The starting design was a 64-residue minibinder set against a Tir chaperone family protein from Desulfovibrionaceae. All structures and binding effects described here were predicted, not measured.

Target sequence: MQDAFGSLMRGVGERLLQGELSIDNGVSVVIGIDDMLVSAYHLEGPDQVLLYTEVAPLPAEGRQALYAALLEGQTFFRDTAGATLSVNAEAGSVLLQMVLPLRLLDVEVMLRILENFVQVGRHWRAVCSRLAGQQQDSGTGAASGDEAAPPLPPGAMLRV

Starting design: MKKINILLYLSPSEELKKRIIEVIEEVAKEHGAEANVKISPGAPIEDPEAFLKRIRRHLNSLLA

Predicted structure:
């Protein structure tokens, strides 16, 4: 398959894996970087690429605090660098997602976007883990204010 | 039928590698999909059991 999405993702994969890669017969590619799994899915109609990753499993309890953090964190995309946080209740997952026009992507741009996307995902995994720990014990809440999350990558990651 | 290309930049043990492929094939079959898996050297995996669960959840989300 030699369509534009396949060519893009083959180039990305070859750069990450530093070797020959065969990508064929699919509309999705899952890339594992460290312990982060990132899917790239081709939305053929609008000719867009959907990136998504699971940030954390969805906990059975404490969802109100989690949902508040997710909603607050994506206000004006300040803590998501342009991505969206959501919940997939069927899969039991907290997700990070973003959509990109395929015609604006090349291998170099996609590599940079993927690197940033993974960093944001790791940040939110740490946030979710901290919230889960606070539900079982309140030890990390001793500071008078909320403990600041690690700095995020610069906020304006995409040009429109 | 959906086809999925799965590219893992990881250095799992041989036993974990078999488990990863097994989980991917199981989930793909459950959704009537085909998976093409390639694993190339990369970072070590710190928590194999958590990683296997993450793969299952991720693919279930992707293929649902």
């Amino acid at each position: 398959m030699q369509d534009a999405f396949g060519s893009l993702m083959r180039g990305v994969g070859e750069r990450l894996l530093q070797g020959e890669l065969s990508i064929d017969n699919g509309v999705s590619v899952v890339i594992g970087i460290d312990d982060m799994l990132v899917s790239a899915y081709h939305l053929e109609g609008p000719d867009q690429v959907l990136l998504y990753t699971e940030v954390a499993p969805l906990p059975a309890e404490g969802r109100q605090a989690l949902y508040a953090a997710l909603l607050e964190g994506q206000t004006f995309f300040r803590d998501t660098a342009g991505a969206t946080l959501s919940v997939n209740a069927e899969a039991g997952s907290v997700l990070l997602q973003m959509v990109l026009p395929l015609r604006l992507l090349d291998v170099e741009v996609m590599l940079r976007i993927l690197e940033n996307f993974v960093q944001v995902g790791r940040h939110w995994r740490a946030v979710c883990s901290r919230l889960a720990g606070q539900q079982q014990d309140s030890g990390t809440g001793a500071a008078s204010g909320d403990e600041a999350a690690p700095p995020l990558p610069p906020g304006a990651m995409l040009r429109v | 039928m959906k086809k999925i290309n799965i590219l893992l930049y990881l250095s799992p043990s041989e036993e974990l590698k078999k488990r990863i492929i097994e989980v991917i094939e199981e989930v793909a079959k459950e959704h009537g999909a085909e998976a093409n898996v390639k694993i190339s050297p990369g970072a070590p995996i710190e928590d194999p059991e958590a990683f296997l669960k993450r793969i299952r959840r991720h693919l279930n989300s992707l293929l649902a």

The binder's first strand paired with a target strand, its N5, L7 and Y9 making backbone hydrogen bonds to target S28, V30 and G32. Its second helix, from F51 to L62, lay across target L37, Y52 and E54. Each round began from the incumbent, the best design so far.

## Round 1

Y9->W and S61->D were made together. Y9 had packed against target L17, while S61 grazed target Y52 and N88. The pair likely made a looser binder than the incumbent. W9 reached target L16 and I31 as well, and D61 stayed peripheral, so the contacts did not explain the loss.

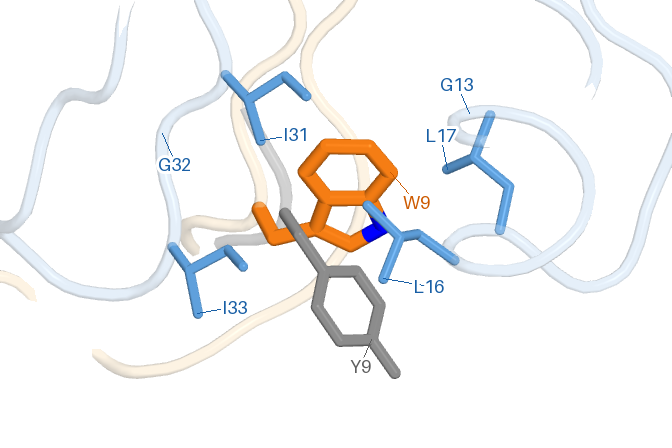
Y9->W beside target L16, L17 and I31, with the old side chain gray, the new one orange and target residues blue. The close-ups each come from a single predicted structure, whose polar contacts are dashed; the discussion ignores those that don't recur across predictions.

## Round 2

A43->F and F51->W enlarged a loop residue on target D34 and a helix residue on target D35 and L37. Together they hindered predicted binding. No reliable pose emerged; crowding at either site was a possible cause.

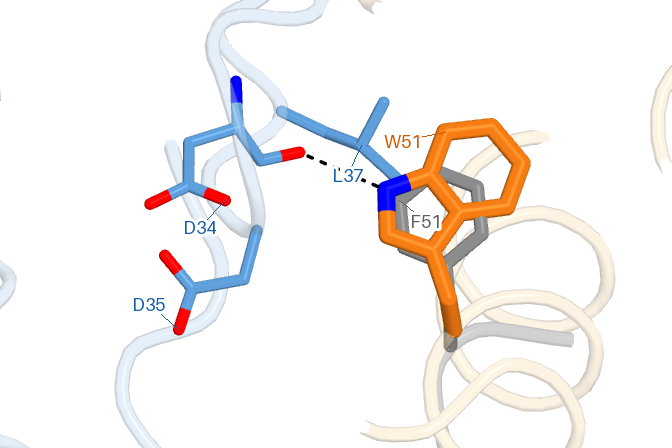
F51->W beside target D34, D35 and L37.

## Round 3

I4->K put a charge where isoleucine had brushed target S28 and V30. The design ended up binding worse in the prediction and could not be placed reliably. Losing a strand-favoring, beta-branched residue may have mattered, though no contacts were available to confirm this.

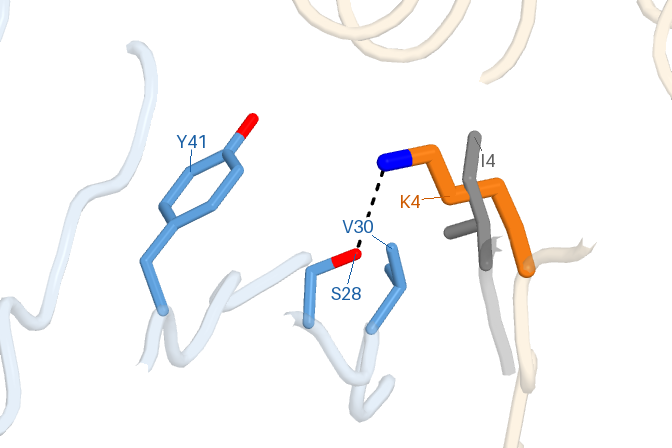
I4->K beside target S28, V30 and Y41.

## Round 4

K3->I and I6->L altered the first strand, where K3 skimmed target N25 through S28 and I6 rested on target V30. The computed result was a setback. I3 packed against target N25 and L6 kept the V30 contact, leaving no evident cause.

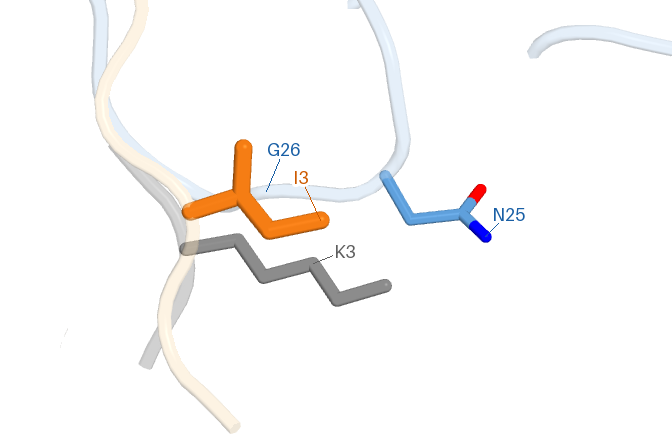
K3->I beside target N25 and G26.

## Round 5

L7->Y and L8->F added rings to the strand. L7 had packed against target L21 and V29, while L8 lightly touched target G32 and L37. The pair likely loosened binding. Y7 added target L17 and F8 settled on G32 and L37, but binder F51 lost L37, suggesting competition for that surface.

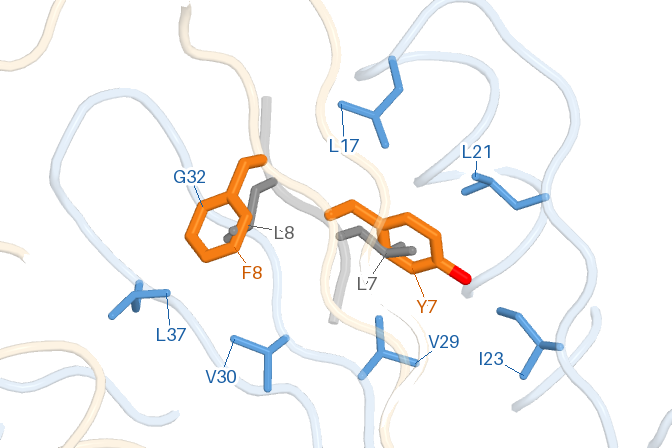
L7->Y and L8->F among target L17, L21, V29, G32 and L37.

## Round 6

R54->D reversed the charge of a residue that hydrogen-bonded to the target D35 backbone and lay against like-charged target R125. The replacement hindered modelled binding. D54 formed a salt bridge with R125 but gave up the hydrogen bond and packing. Arginine's reach apparently outweighed the better charge match.

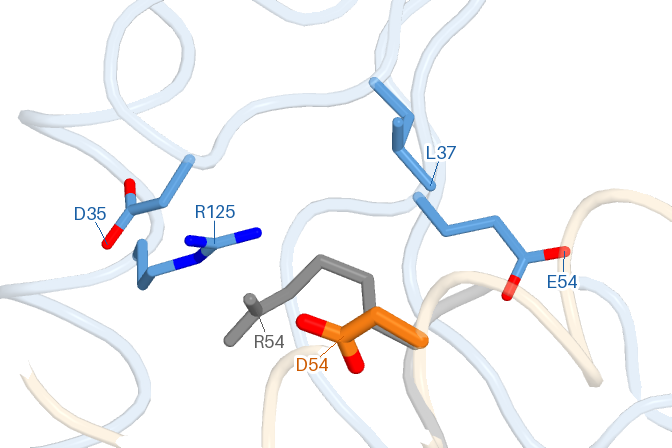
R54->D beside target D35, E54 and R125.

## Round 7

L7->F was paired with H58->F. L7 had touched target L21 and V29; H58 sat among target L37, V38 and Y52 and hydrogen-bonded to S39. The binder came out worse in predicted binding, with no dependable pose. Phenylalanine cannot make histidine's side-chain hydrogen bond, but either replacement could have been responsible.

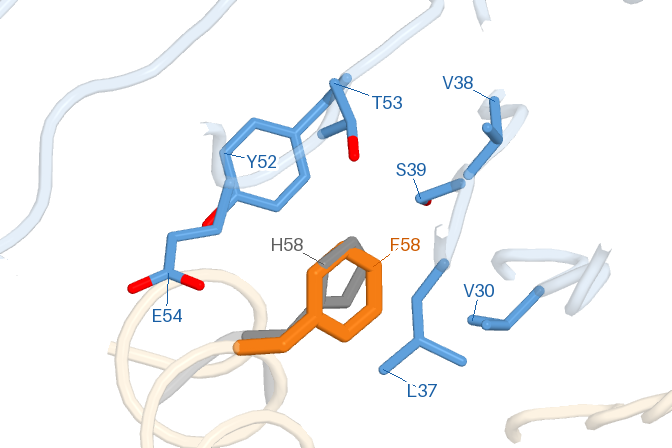
H58->F among target L37, V38, S39 and Y52.

## Round 8

L62->F enlarged a helix residue that touched target S28 and Y52. The prediction was a setback. F62 lay on target S28, V30 and S39, losing both the packing and the backbone hydrogen bond to Y52. Binder I6 and F51 also lost contacts, so the ring probably disturbed the surrounding fit.

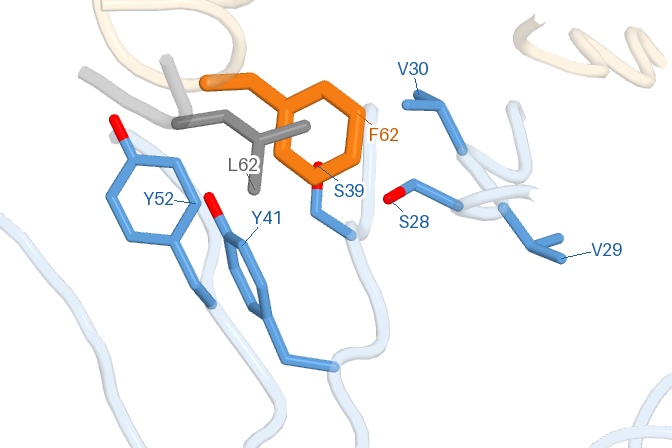
L62->F among target S28, V30, S39 and Y52.

## Round 9

R57->F and H58->L replaced the side chains that formed a salt bridge with target E54 and a hydrogen bond with target S39. They likely made a far looser binder than the incumbent. No trustworthy pose remained, plausibly because neighboring polar anchors disappeared at once.

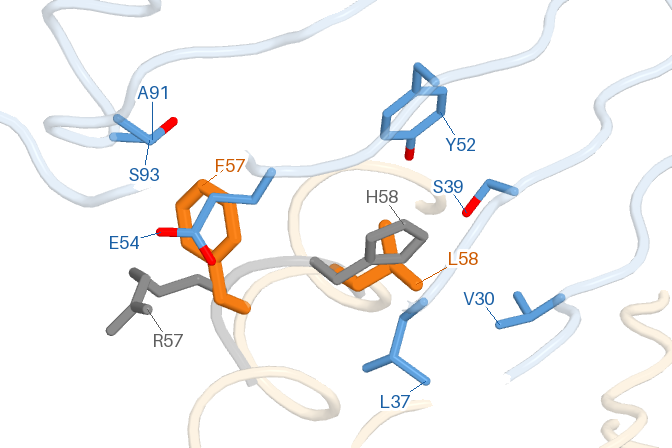
R57->F and H58->L near target L37, S39, Y52 and E54.

## Round 10

L59->I reshaped a side chain that only grazed target V30. It was computed to be about binding-neutral, and the incumbent stayed. I59 made no steady target contact, suggesting a position peripheral enough to tolerate a conservative replacement.

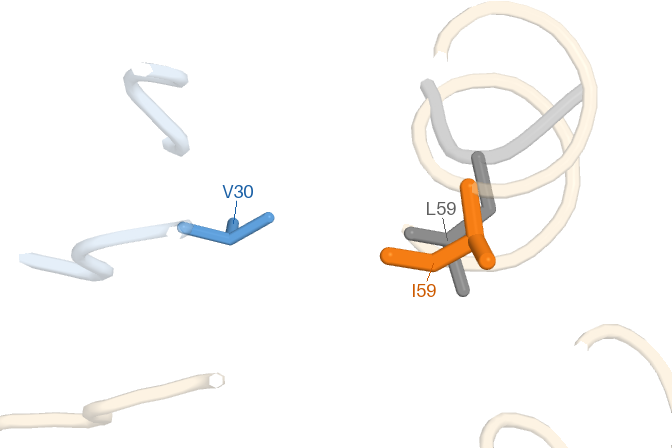
L59->I near target V30.

## Round 11

F51->K and R54->W changed the helix where F51 covered target D35 and L37 and R54 met target D35 and R125. The design ended up with worse predicted binding and an uncertain placement. A charge beside hydrophobic L37, or the loss of arginine's hydrogen bond, could have accounted for it.

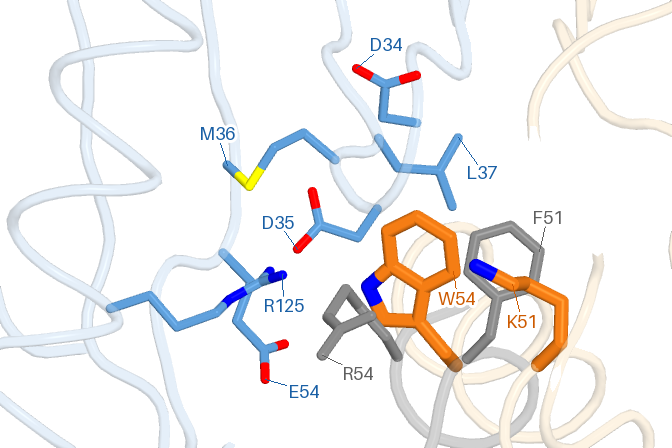
F51->K and R54->W near target D35, L37 and R125.

## Round 12

R57->V shortened a residue that packed against target E54 and P57 and paired its charge with E54. The modelled outcome was a setback. Valine scarcely reached E54, and contacts gained elsewhere apparently did not repay the lost salt bridge and packing.

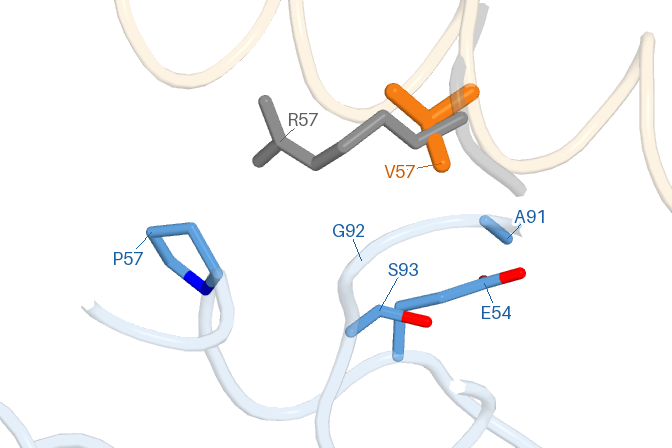
R57->V beside target E54 and P57.

## Round 13

A43->I added bulk where the binder's loop rested on target D34. It likely made the binder looser. I43 still touched D34 but gained nothing, and a larger hydrophobic group may have been a poor neighbor for a carboxylate.

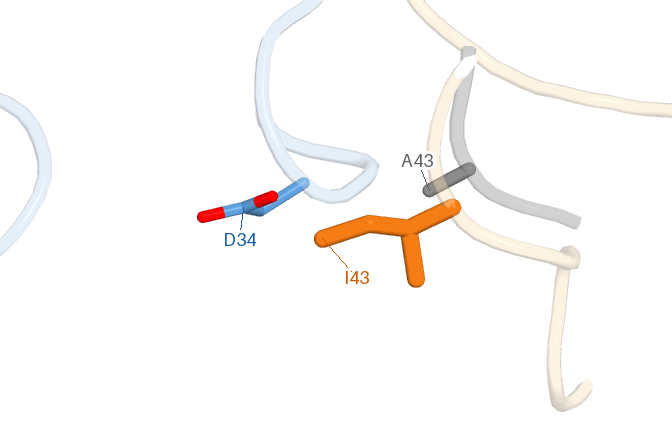
A43->I beside target D34.

## Round 14

K3->I and L10->F changed residues in faint contact with the target, around N25 and at D34 respectively. The pair was predicted to hinder binding. I3 touched target D24, while F10 found no steady partner. Binder A43 and I45 gained contacts, but N5 lost its backbone hydrogen bond to target S28, a possible source of the cost.

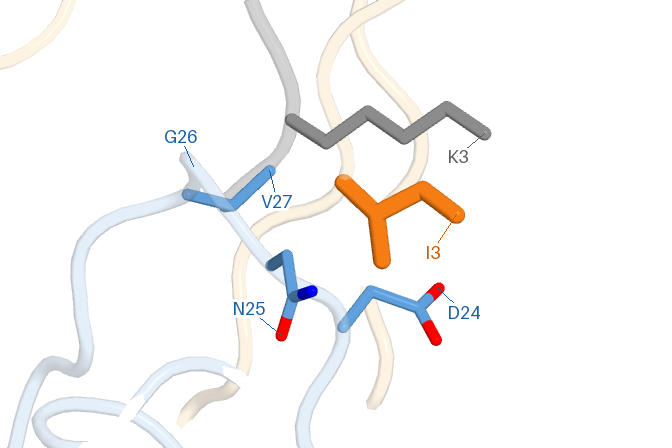
K3->I beside target D24, N25, G26 and V27.

## Round 15

L8->Y replaced a leucine that only just reached target G32 and L37. The binder ended up binding worse in the model. Y8 packed against both, and binder F51 lost L37, as it had alongside F8. A ring at position 8 seemed to take over an existing helix contact.

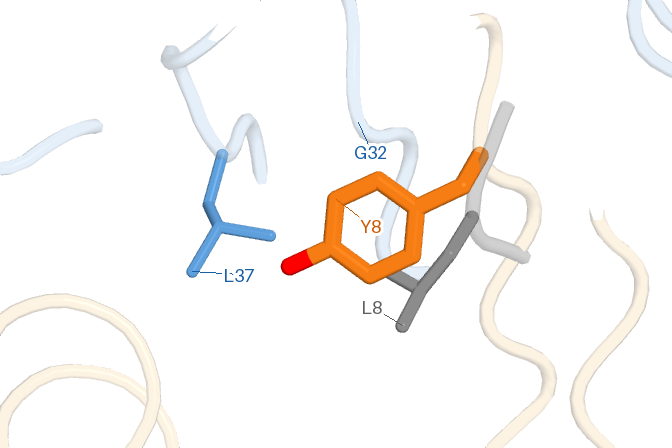
L8->Y beside target G32 and L37.

## Round 16

N36->K lengthened a residue on the binder's second strand that had brushed target S22 and D24. The prediction was a large improvement, and this design became the incumbent. K36 formed a salt bridge with D24, probably because lysine supplied both the reach and the charge that asparagine lacked. The first strand adjusted too: K3 gained a backbone hydrogen bond to target V27, I4 packed against target S28, and L7 traded target L21 for I23.

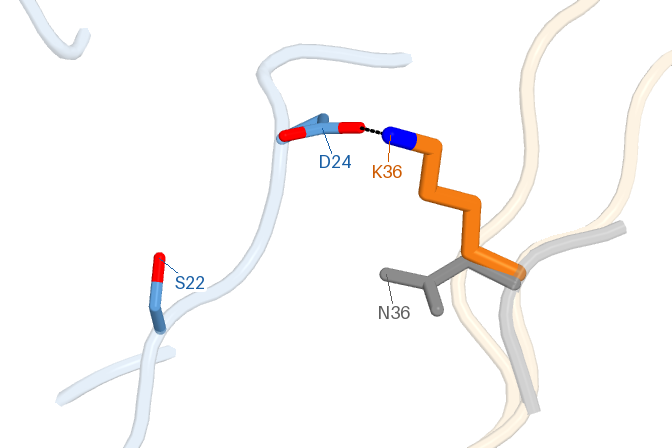
N36->K beside target S22 and D24.

## Round 17

L7->Y was made alone on the K36 incumbent, in which L7 lay against target I23 and V29. It likely made a far looser binder. Y7 kept those contacts and its backbone bonds, but binder K2 and K3 lost contacts with target V27, and N5 with target I23. The larger ring may have unseated the start of the strand.

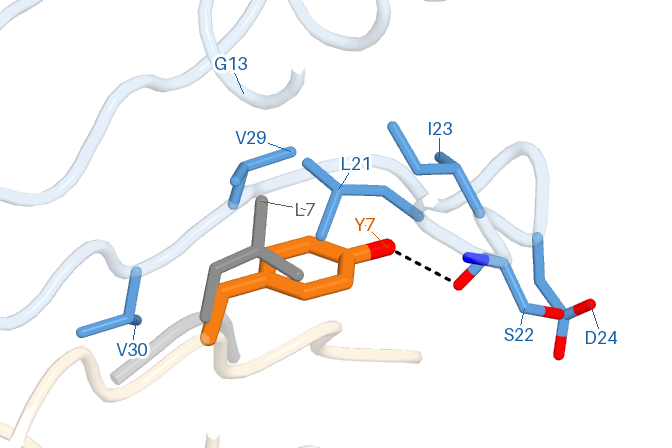
L7->Y among target L21, I23, V29 and V30.

## Round 18

I4->Q and A43->G were combined on the K36 incumbent, where I4 packed against target S28 and A43 now only grazed target D34. The pair helped predicted binding and was kept. Q4 hydrogen-bonded to the side chain and backbone of S28, and the G43 backbone bonded to D34. Binder Y9 gained a backbone bond to D34 and I45 packed against target D34 and D35, although binder K3 and N5 lost backbone bonds to target V27 and S28. Glutamine plausibly suited the serine while glycine let the loop approach, but neither replacement was tested alone.

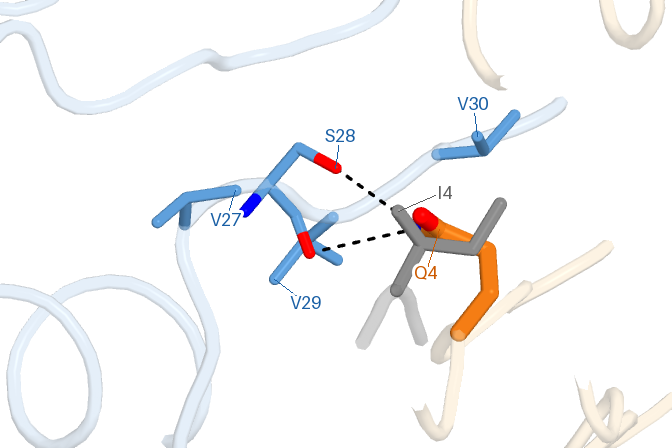
I4->Q beside target V27, S28, V29 and V30.

## The resulting design

The best design carried I4->Q, N36->K and A43->G. It was predicted to bind far better than the start, with a confidently modelled interface.

Final design: MKKQNILLYLSPSEELKKRIIEVIEEVAKEHGAEAKVKISPGGPIEDPEAFLKRIRRHLNSLLA

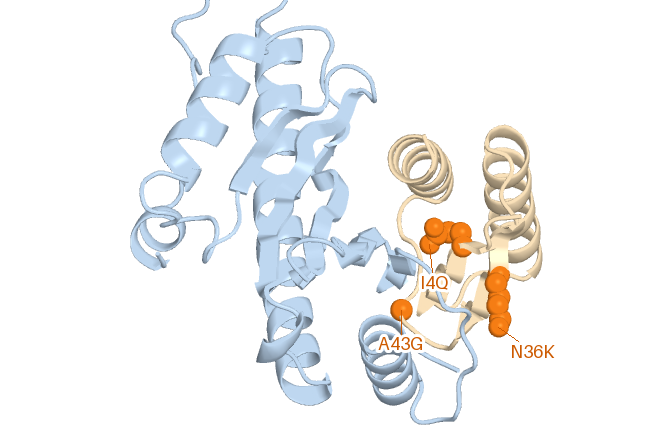
The final complex, with the target pale blue, the binder pale orange and side chains that differ from the start as orange spheres.

The predictions favored a binder strand paired with target V30, G32 and D34 through N5, L7 and Y9, with leucine at position 7 fitted against target L21, I23 and V29. On the helix, they favored hydrophobic F51 and I55 over target L37, leucine at 62 against target Y52, histidine at 58 bonding to target S39, and long arginines at 54 and 57 reaching target D35 and E54. The clearest gain came from a lysine at 36 facing target D24. Glutamine at 4 and glycine at 43 were favored as a pair.

The predictions argued against aromatic rings at binder positions 7, 8 and 62, hydrophobic bulk at 43, lysine at 4, and short side chains at 54 or 57. Extra hydrophobic contact often came at the expense of existing contacts, whereas the retained replacements added polar bonds around an unchanged set of packing residues.